Biochemist: The target is a response regulator receiver protein from Chloroflexota, with this sequence: MKDLCRGYILVVEEDHDLGRLFEAVLTIDGYHVTVTHHIYEAHRILSQREPDLIIFDWSLHNAAGYVWVDELRTTAHTAHIPILLVCGMQPPRSIYEMLASAGVPIIEKPFDLIAFNRCVAALIQPRARAIGA

The starting minibinder is: MSKSKEEKREEVRKIAKRIIKKFFKELREKAKKEDPEDREKVDKIVDEMEKELEKINSENKLIIFAGLVSSLKNSNLSPREQAEIALSYLIA

In silico complex, binder last:
């Protein structure tokens, strides 16, 4: 079962059911998935294991997520890990520009499953090849 | 092999439907705090959405709709507005 893993994904999602949905969808596509429901829990996982991608489902009404993304990018241990932000509303222009400068693509809900899977695969592929050296 | 993958796809559909049904239940509960007219309208819309949901087997449509309702429940929209938007998306 572990011999054909396409990569390791950390999902940070406050909604437990939606987190299980992300896990189920990504597992079908061949990824190993760890789901966390709080930023502090995500920090603990990151100290133990480096994922190939962080998927962060974020409410634009709470600034803590932007602070966390900035923290990840300014911390040497996590700065290189790709991050995909999932959000429910178009982010304000200033937030979009900040995330773009941090190299963090955004997918808005609702999203097409095919588009979601394509985005995940694109973000992981450069890391997988870098590991194979 | 192929059966295990289909079991996983069925689980995805079940989770998505659970998310959607939970949203319907929460809309009815939130609507109880509204004017009787808005409450009645929300109940009618949810009844219609429940009927439409039973017709959907497409994994992709269910995931799209689960994402939409997740976004709506975290918005500043009233229960009636959430119900109207969700229904319009579901029947489009």

Every structure and outcome here comes from computational prediction, not measurement, and real binding may differ.

What happens with Val12Ala, Ile63Ser, Asn74Asp and Pro79Leu in the binder?

Structural biologist: Predicted binding is far weaker, so the starting design remains the running best. In helix 1, Val12 rests against the target's Ala24 and Val25, whereas alanine hardly reaches that helix. In helix 3, Ser63 stays beside target Leu113 but puts a hydroxyl among leucines. Asp74 and Leu79 contribute little or no contact. Lost hydrophobic burial is a plausible cause, though no replacement is isolated.

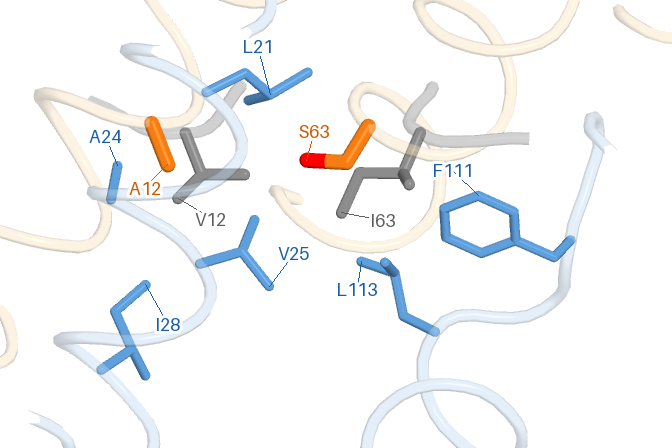
Ile63Ser and Val12Ala near target Leu21, Ala24, Val25 and Leu113, with old side chains gray, new ones orange and target residues blue. The close-ups each come from a single predicted structure, whose polar contacts are dashed; the text goes by what most predictions agree on, which may be fewer bonds.

Biochemist: What about Gly67Phe, in helix 3?

Structural biologist: Predicted affinity is higher, and this mutant becomes the running best. Glycine only grazes the target's Lys109 and Pro110, while the ring nestles among its Leu18, Leu21, Phe22, Lys109 and Phe111. Filling that largely hydrophobic pocket apparently outweighs losing the hydrogen bond from binder Asn60 to the target's Leu113 backbone.

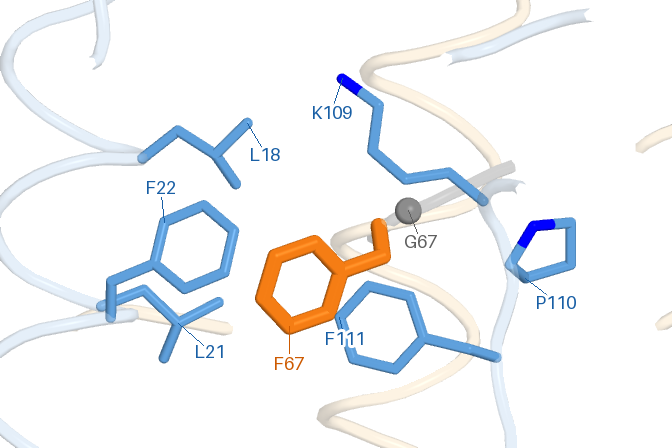
Gly67Phe with target Leu18, Leu21, Phe22, Lys109 and Phe111.

Biochemist: And Met1Ser?

Structural biologist: It is predicted to be tolerated, and the running best stands. Neither side chain keeps any contact with the target from the binder's N-terminus.

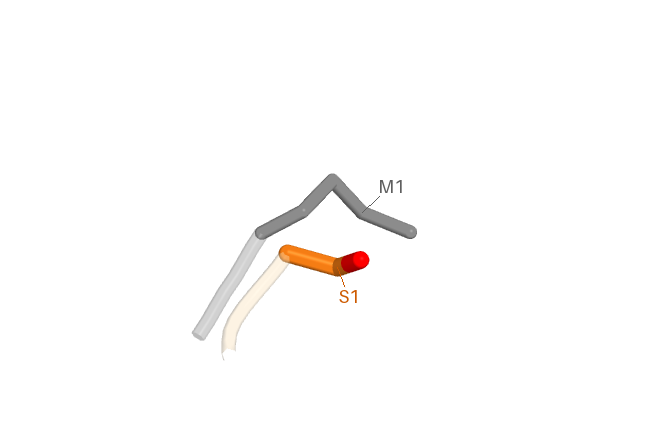
Met1Ser, with no target residue near enough to draw.

Biochemist: How do Arg9Glu, Val12Phe, Asn60Asp and Ser70Val fare together?

Structural biologist: They are predicted to be severely damaging and are dropped. The complex cannot be modelled reliably, so the new contacts are unknown. Previously, Val12 fitted against target Ala24, Val25 and Ile28, Ser70 touched target Leu18, and Arg9 and Asn60 were peripheral. A ring at position 12 might crowd the interface, but that is conjecture.

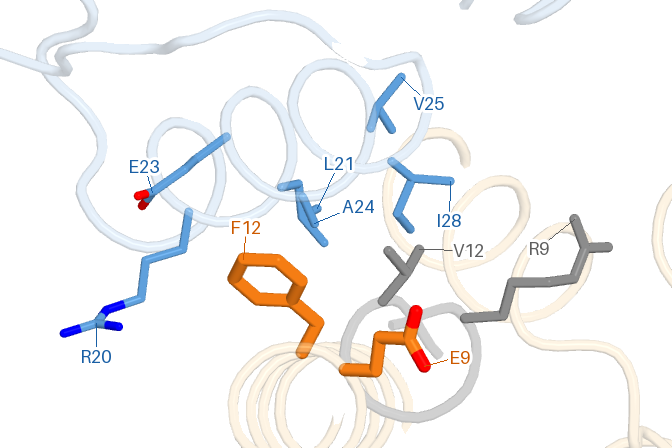
Val12Phe and Arg9Glu with target Ala24, Val25 and Ile28.

Biochemist: What follows from Ile63Asn with Phe67Gly?

Structural biologist: Predicted affinity is much lower, and neither is kept. Glycine vacates the pocket, undoing the earlier gain. Position 63 trades hydrophobic contact with target Val25 and Leu113 for a polar amide against Leu21, which may add to the cost. Binder Asn60 gains hydrogen bonds to the target, evidently without compensating.

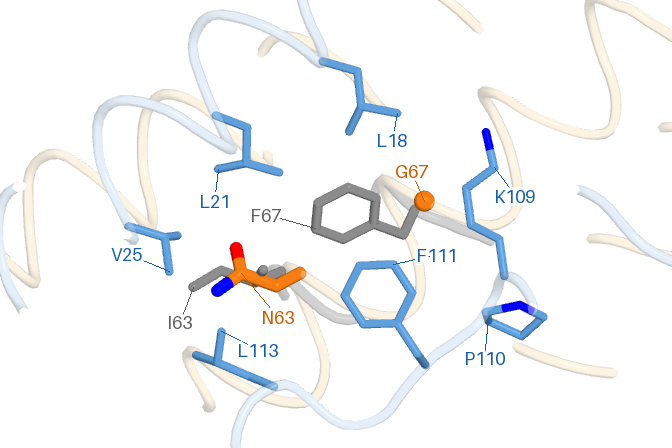
Phe67Gly and Ile63Asn with target Leu18, Leu21, Val25, Phe111 and Leu113.

Biochemist: Next, Ile15Asn and Ser71Asn?

Structural biologist: This pair makes predicted binding much weaker, so the running best is unchanged. Ile15, in helix 1, lies against target Arg20 and Leu21, which asparagine merely skims. Asn71 preserves serine's hydrogen bond to the target's Gly88 backbone, although binder Phe67 loses touch with target Lys109. I suspect position 15 more, but the effects are not separated.

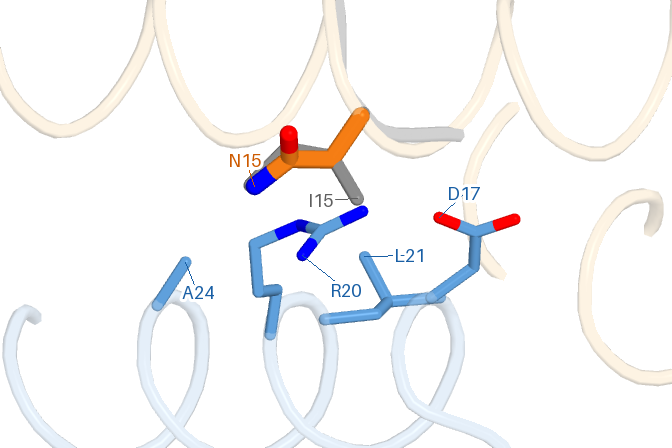
Ile15Asn with target Asp17, Arg20, Leu21 and Ala24.

Biochemist: What of Met1Ser, Lys41Glu, Asn74Asp and Leu77Phe?

Structural biologist: The set is predicted to be advantageous, and all four enter the running best. Ser1 and Glu41 stay clear of the target. Positions 74 and 77 previously had no lasting contact; now Asp74 brushes the target's Ser59 to His61 loop and Phe77 its Met89. Binder Leu68 also reaches Met89, and Ser71 shifts its hydrogen bond from the Gly88 backbone to that of Met89. A closer fit to these loops may explain the gain, but no single replacement can be credited.

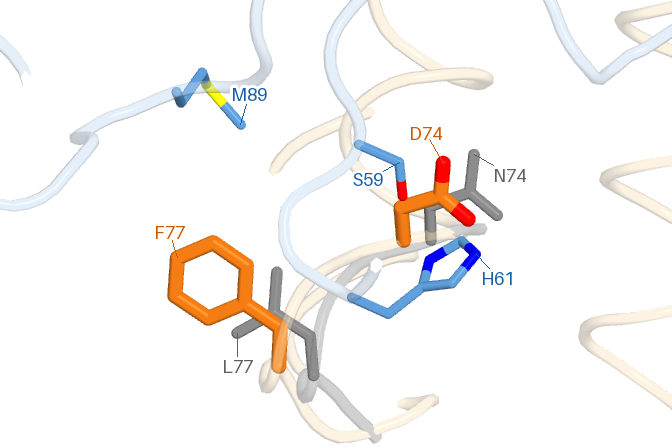
Asn74Asp and Leu77Phe with target Ser59, His61 and Met89.

Biochemist: And Lys8Leu with Ile64Phe?

Structural biologist: Predicted binding is stronger, making this the running best. Leu8, in helix 1, keeps lysine's contact with target Ile28 and adds Thr27. Phe64, in helix 3, settles on target Pro110 and Phe111, which isoleucine only grazed. Aromatic rings pair well with proline, and leucine suits a nonpolar neighbour, so either could be responsible.

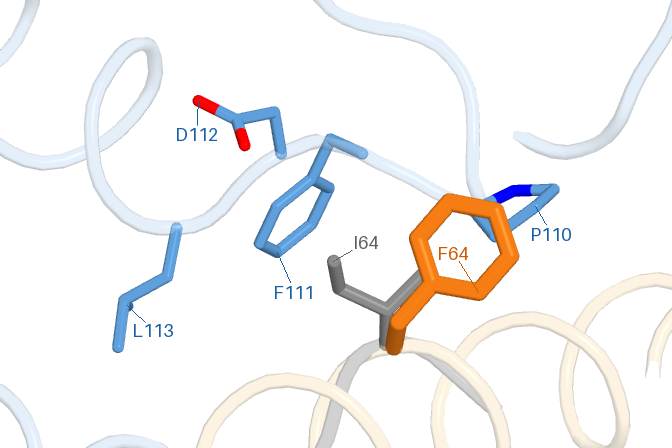
Ile64Phe with target Pro110, Phe111, Asp112 and Leu113.

Biochemist: What do Ala16Ser and Lys22Arg do in helix 1?

Structural biologist: Predicted affinity is essentially unchanged, so neither is adopted. Both positions lacked stable contacts in the running best. Ser16 now just reaches target Leu21, and Arg22 forms salt bridges with target Asp15 and Asp17.

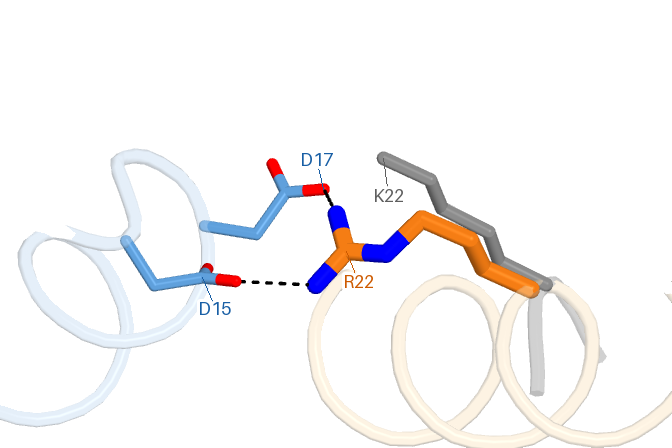
Lys22Arg with target Asp15 and Asp17.

Biochemist: And Lys22Arg alone?

Structural biologist: Again predicted binding holds level, and Lys22 stays. The same salt bridges appear. Perhaps pairing these charges only repays the cost of taking them out of water.

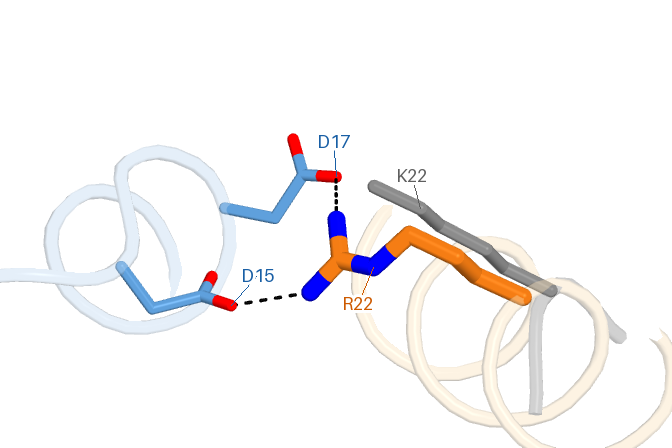
Lys22Arg beside the target's Asp15 and Asp17.

Biochemist: How about Glu11Leu and Leu68Ala?

Structural biologist: They are predicted to be tolerated, without displacing the running best. Leu11 gives up glutamate's salt bridge to target Arg20. Ala68 retains target Pro110 but loses Met89, while binder Tyr89 gains contact with both, possibly compensating. Neither original side chain looks essential.

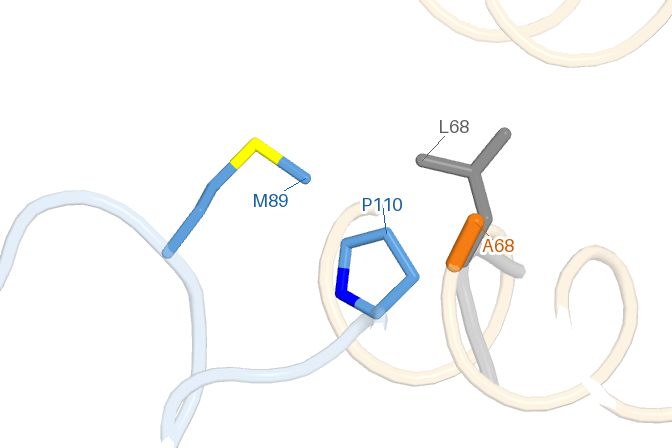
Leu68Ala with target Met89 and Pro110.

Biochemist: What comes of Ile63Val, Ala66Val, Phe67Tyr and Leu68Arg, all in helix 3?

Structural biologist: Predicted affinity is far lower, and the mutant is set aside. Val63 moves from target Val25 to Leu21, which Val66 also presses more closely than alanine did. Arg68 loses target Met89. Tyr67 occupies the same pocket as phenylalanine, but its hydroxyl may be costly to bury there. Helix 1 contacts shift too, including loss of the bridge to target Arg20, so the cause is uncertain.

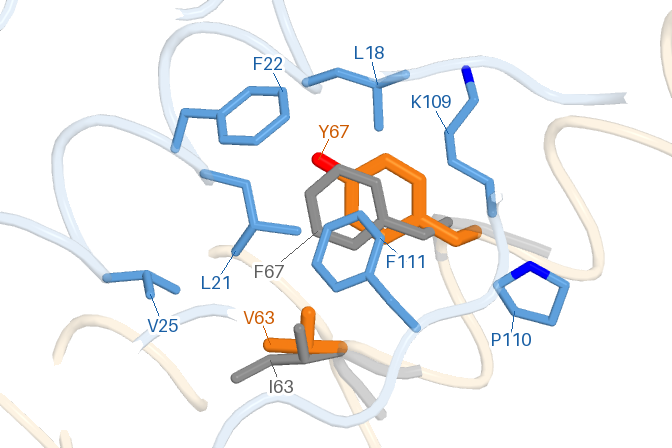
Phe67Tyr and Ile63Val with target Leu18, Leu21, Phe22, Val25 and Phe111.

Biochemist: And Glu11Gln, Arg18His, Phe64Trp and Lys73Arg?

Structural biologist: Predicted binding is about the same, so the running best holds. Trp64 covers target Pro110 and Phe111 as phenylalanine does, suggesting that either ring serves. Gln11 loses the bridge to target Arg20, His18 swaps a salt bridge to target Asp17 for a hydrogen bond, and Arg73 gains a bridge to target Asp15. These polar changes may be minor or may cancel.

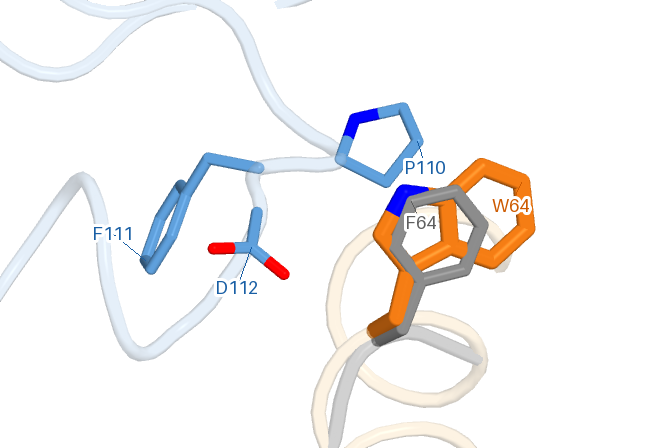
Phe64Trp with target Pro110, Phe111 and Asp112.

Biochemist: What happens with Val12Leu, Ile15Leu, Phe64Ala and Ser70Tyr?

Structural biologist: The combination is predicted to be strongly damaging and is not retained. Ala64 abandons target Pro110 and Phe111. Leu12 exchanges target Leu21 for Val25 and Ile28, and Leu15 loses target Asp17. Tyr70 leaves serine's hydrogen-bond partner, target Lys109, for Asp15 and Leu18. The missing ring is one suspect, and an altered fit of helix 1 another.

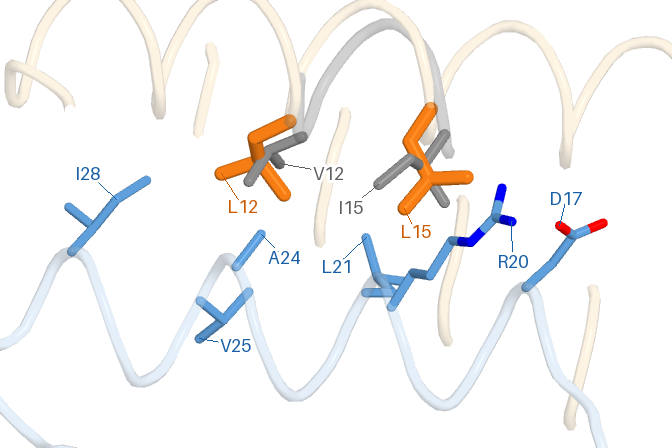
Val12Leu and Ile15Leu with target Arg20, Leu21, Ala24, Val25 and Ile28.

Biochemist: What about Ala16Ser by itself?

Structural biologist: It leaves predicted affinity much as it was, and alanine stays. Serine makes only glancing contact with target Leu21, probably too little to matter.

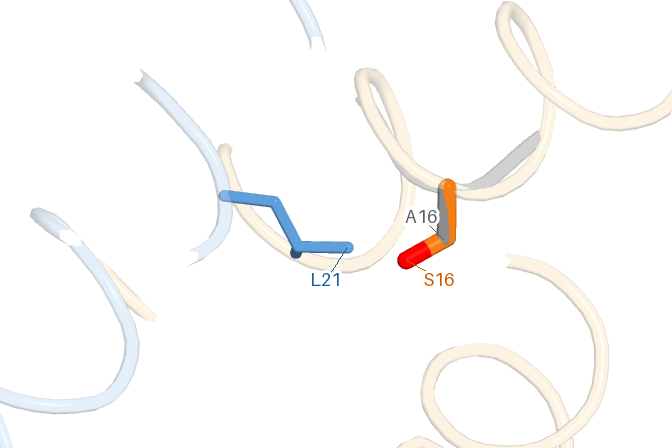
Ala16Ser with target Leu21.

Biochemist: And Glu11Asp, Val12Asp, Ile19Leu and Ala66Met?

Structural biologist: Predicted binding is drastically weaker, with no trustworthy model of the complex, so none is kept. In the running best, Glu11 pairs with target Arg20, Ile19 touches target Asp17 and Leu18, and Val12 and Ala66 face target Leu21. Burying a carboxylate at position 12 would be expensive, though that explanation is only an inference.

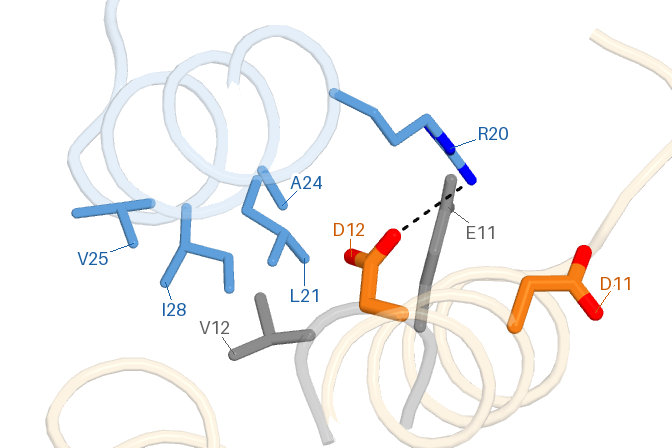
Val12Asp and Glu11Asp with target Arg20, Leu21, Ala24 and Val25.

Biochemist: How does Leu68Ala do with Ser71Gly?

Structural biologist: The pair is predicted to be tolerated but is not carried forward. Ala68 again keeps only target Pro110. Gly71 loses serine's hold on target Lys109, yet hydrogen-bonds to target Met89 backbone to backbone, and binder Phe77 moves onto Met89 and Gln90.

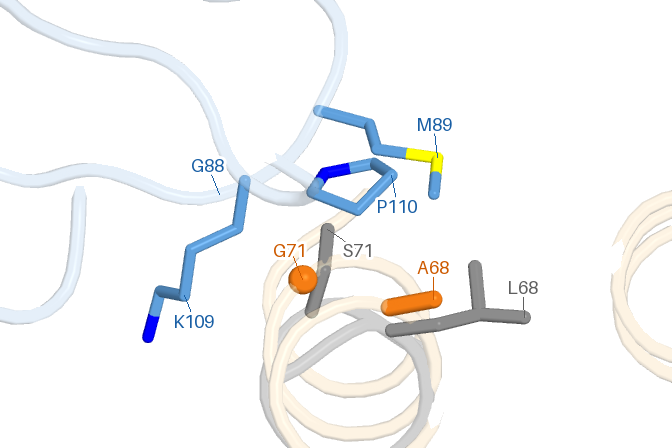
Ser71Gly and Leu68Ala with target Gly88, Met89, Lys109 and Pro110.

Biochemist: And Ser71Gly alone?

Structural biologist: Predicted affinity shows no real change, and serine remains. The main-chain bond to target Met89 appears again, suggesting that close approach to this loop can substitute for the hydroxyl.

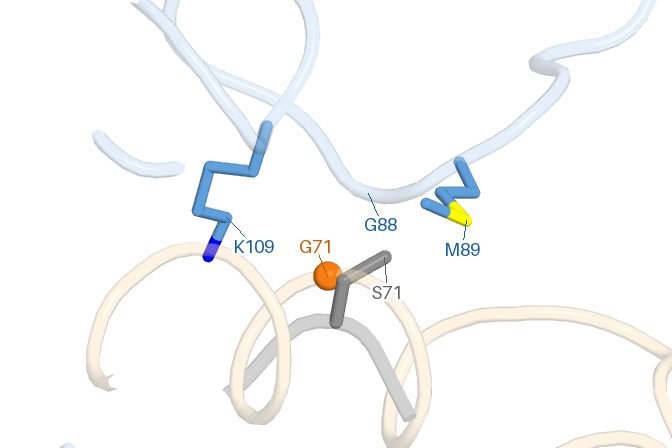
Ser71Gly with target Gly88, Met89 and Lys109.

Biochemist: Which design is best overall?

Structural biologist: The one carrying Met1Ser, Lys8Leu, Lys41Glu, Ile64Phe, Gly67Phe, Asn74Asp and Leu77Phe. Its predicted binding is far stronger than the starting design's, and its interface is modelled with confidence. The sequence is: SSKSKEELREEVRKIAKRIIKKFFKELREKAKKEDPEDREEVDKIVDEMEKELEKINSENKLIFFAFLVSSLKDSNFSPREQAEIALSYLIA

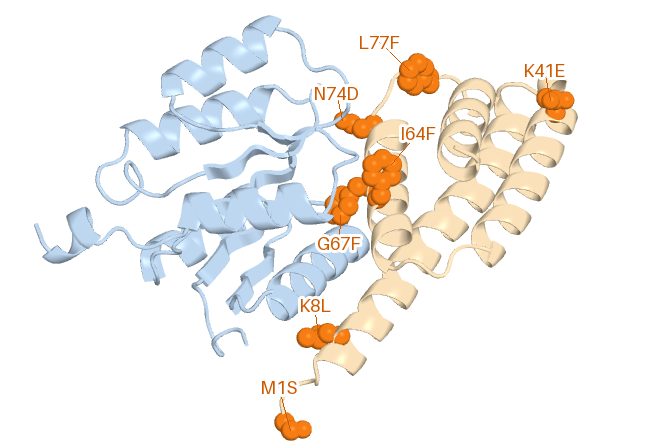
The final complex, with the target pale blue, the binder pale orange and side chains that differ from the start as orange spheres.

Biochemist: So what does this target want from a binder?

Structural biologist: The predictions favor hydrophobic coverage by helices 1 and 3. The clearest preference is phenylalanine at binder position 67, filling the pocket lined by target Leu18, Leu21, Phe22 and Phe111. Evidence from combined replacements supports an aromatic ring at 64 over target Pro110 and Phe111, leucine at 8 against target Thr27 and Ile28, and Asp74 and Phe77 near the target's loops.

They also favor keeping the binder's Val12, Ile15 and Ile63 along the target helix bearing Leu21 and Val25, and Ser70 beside target Lys109. Every mutant altering these has much lower predicted affinity, even with conservative replacements, although other changes always came along. Position 71 accepts serine or glycine, 68 accepts alanine, and extra salt bridges to target Asp15 and Asp17 bring no predicted gain. Avoid removing the rings at 64 and 67, and be wary of putting polar groups or different shapes into the hydrophobic centre of the interface.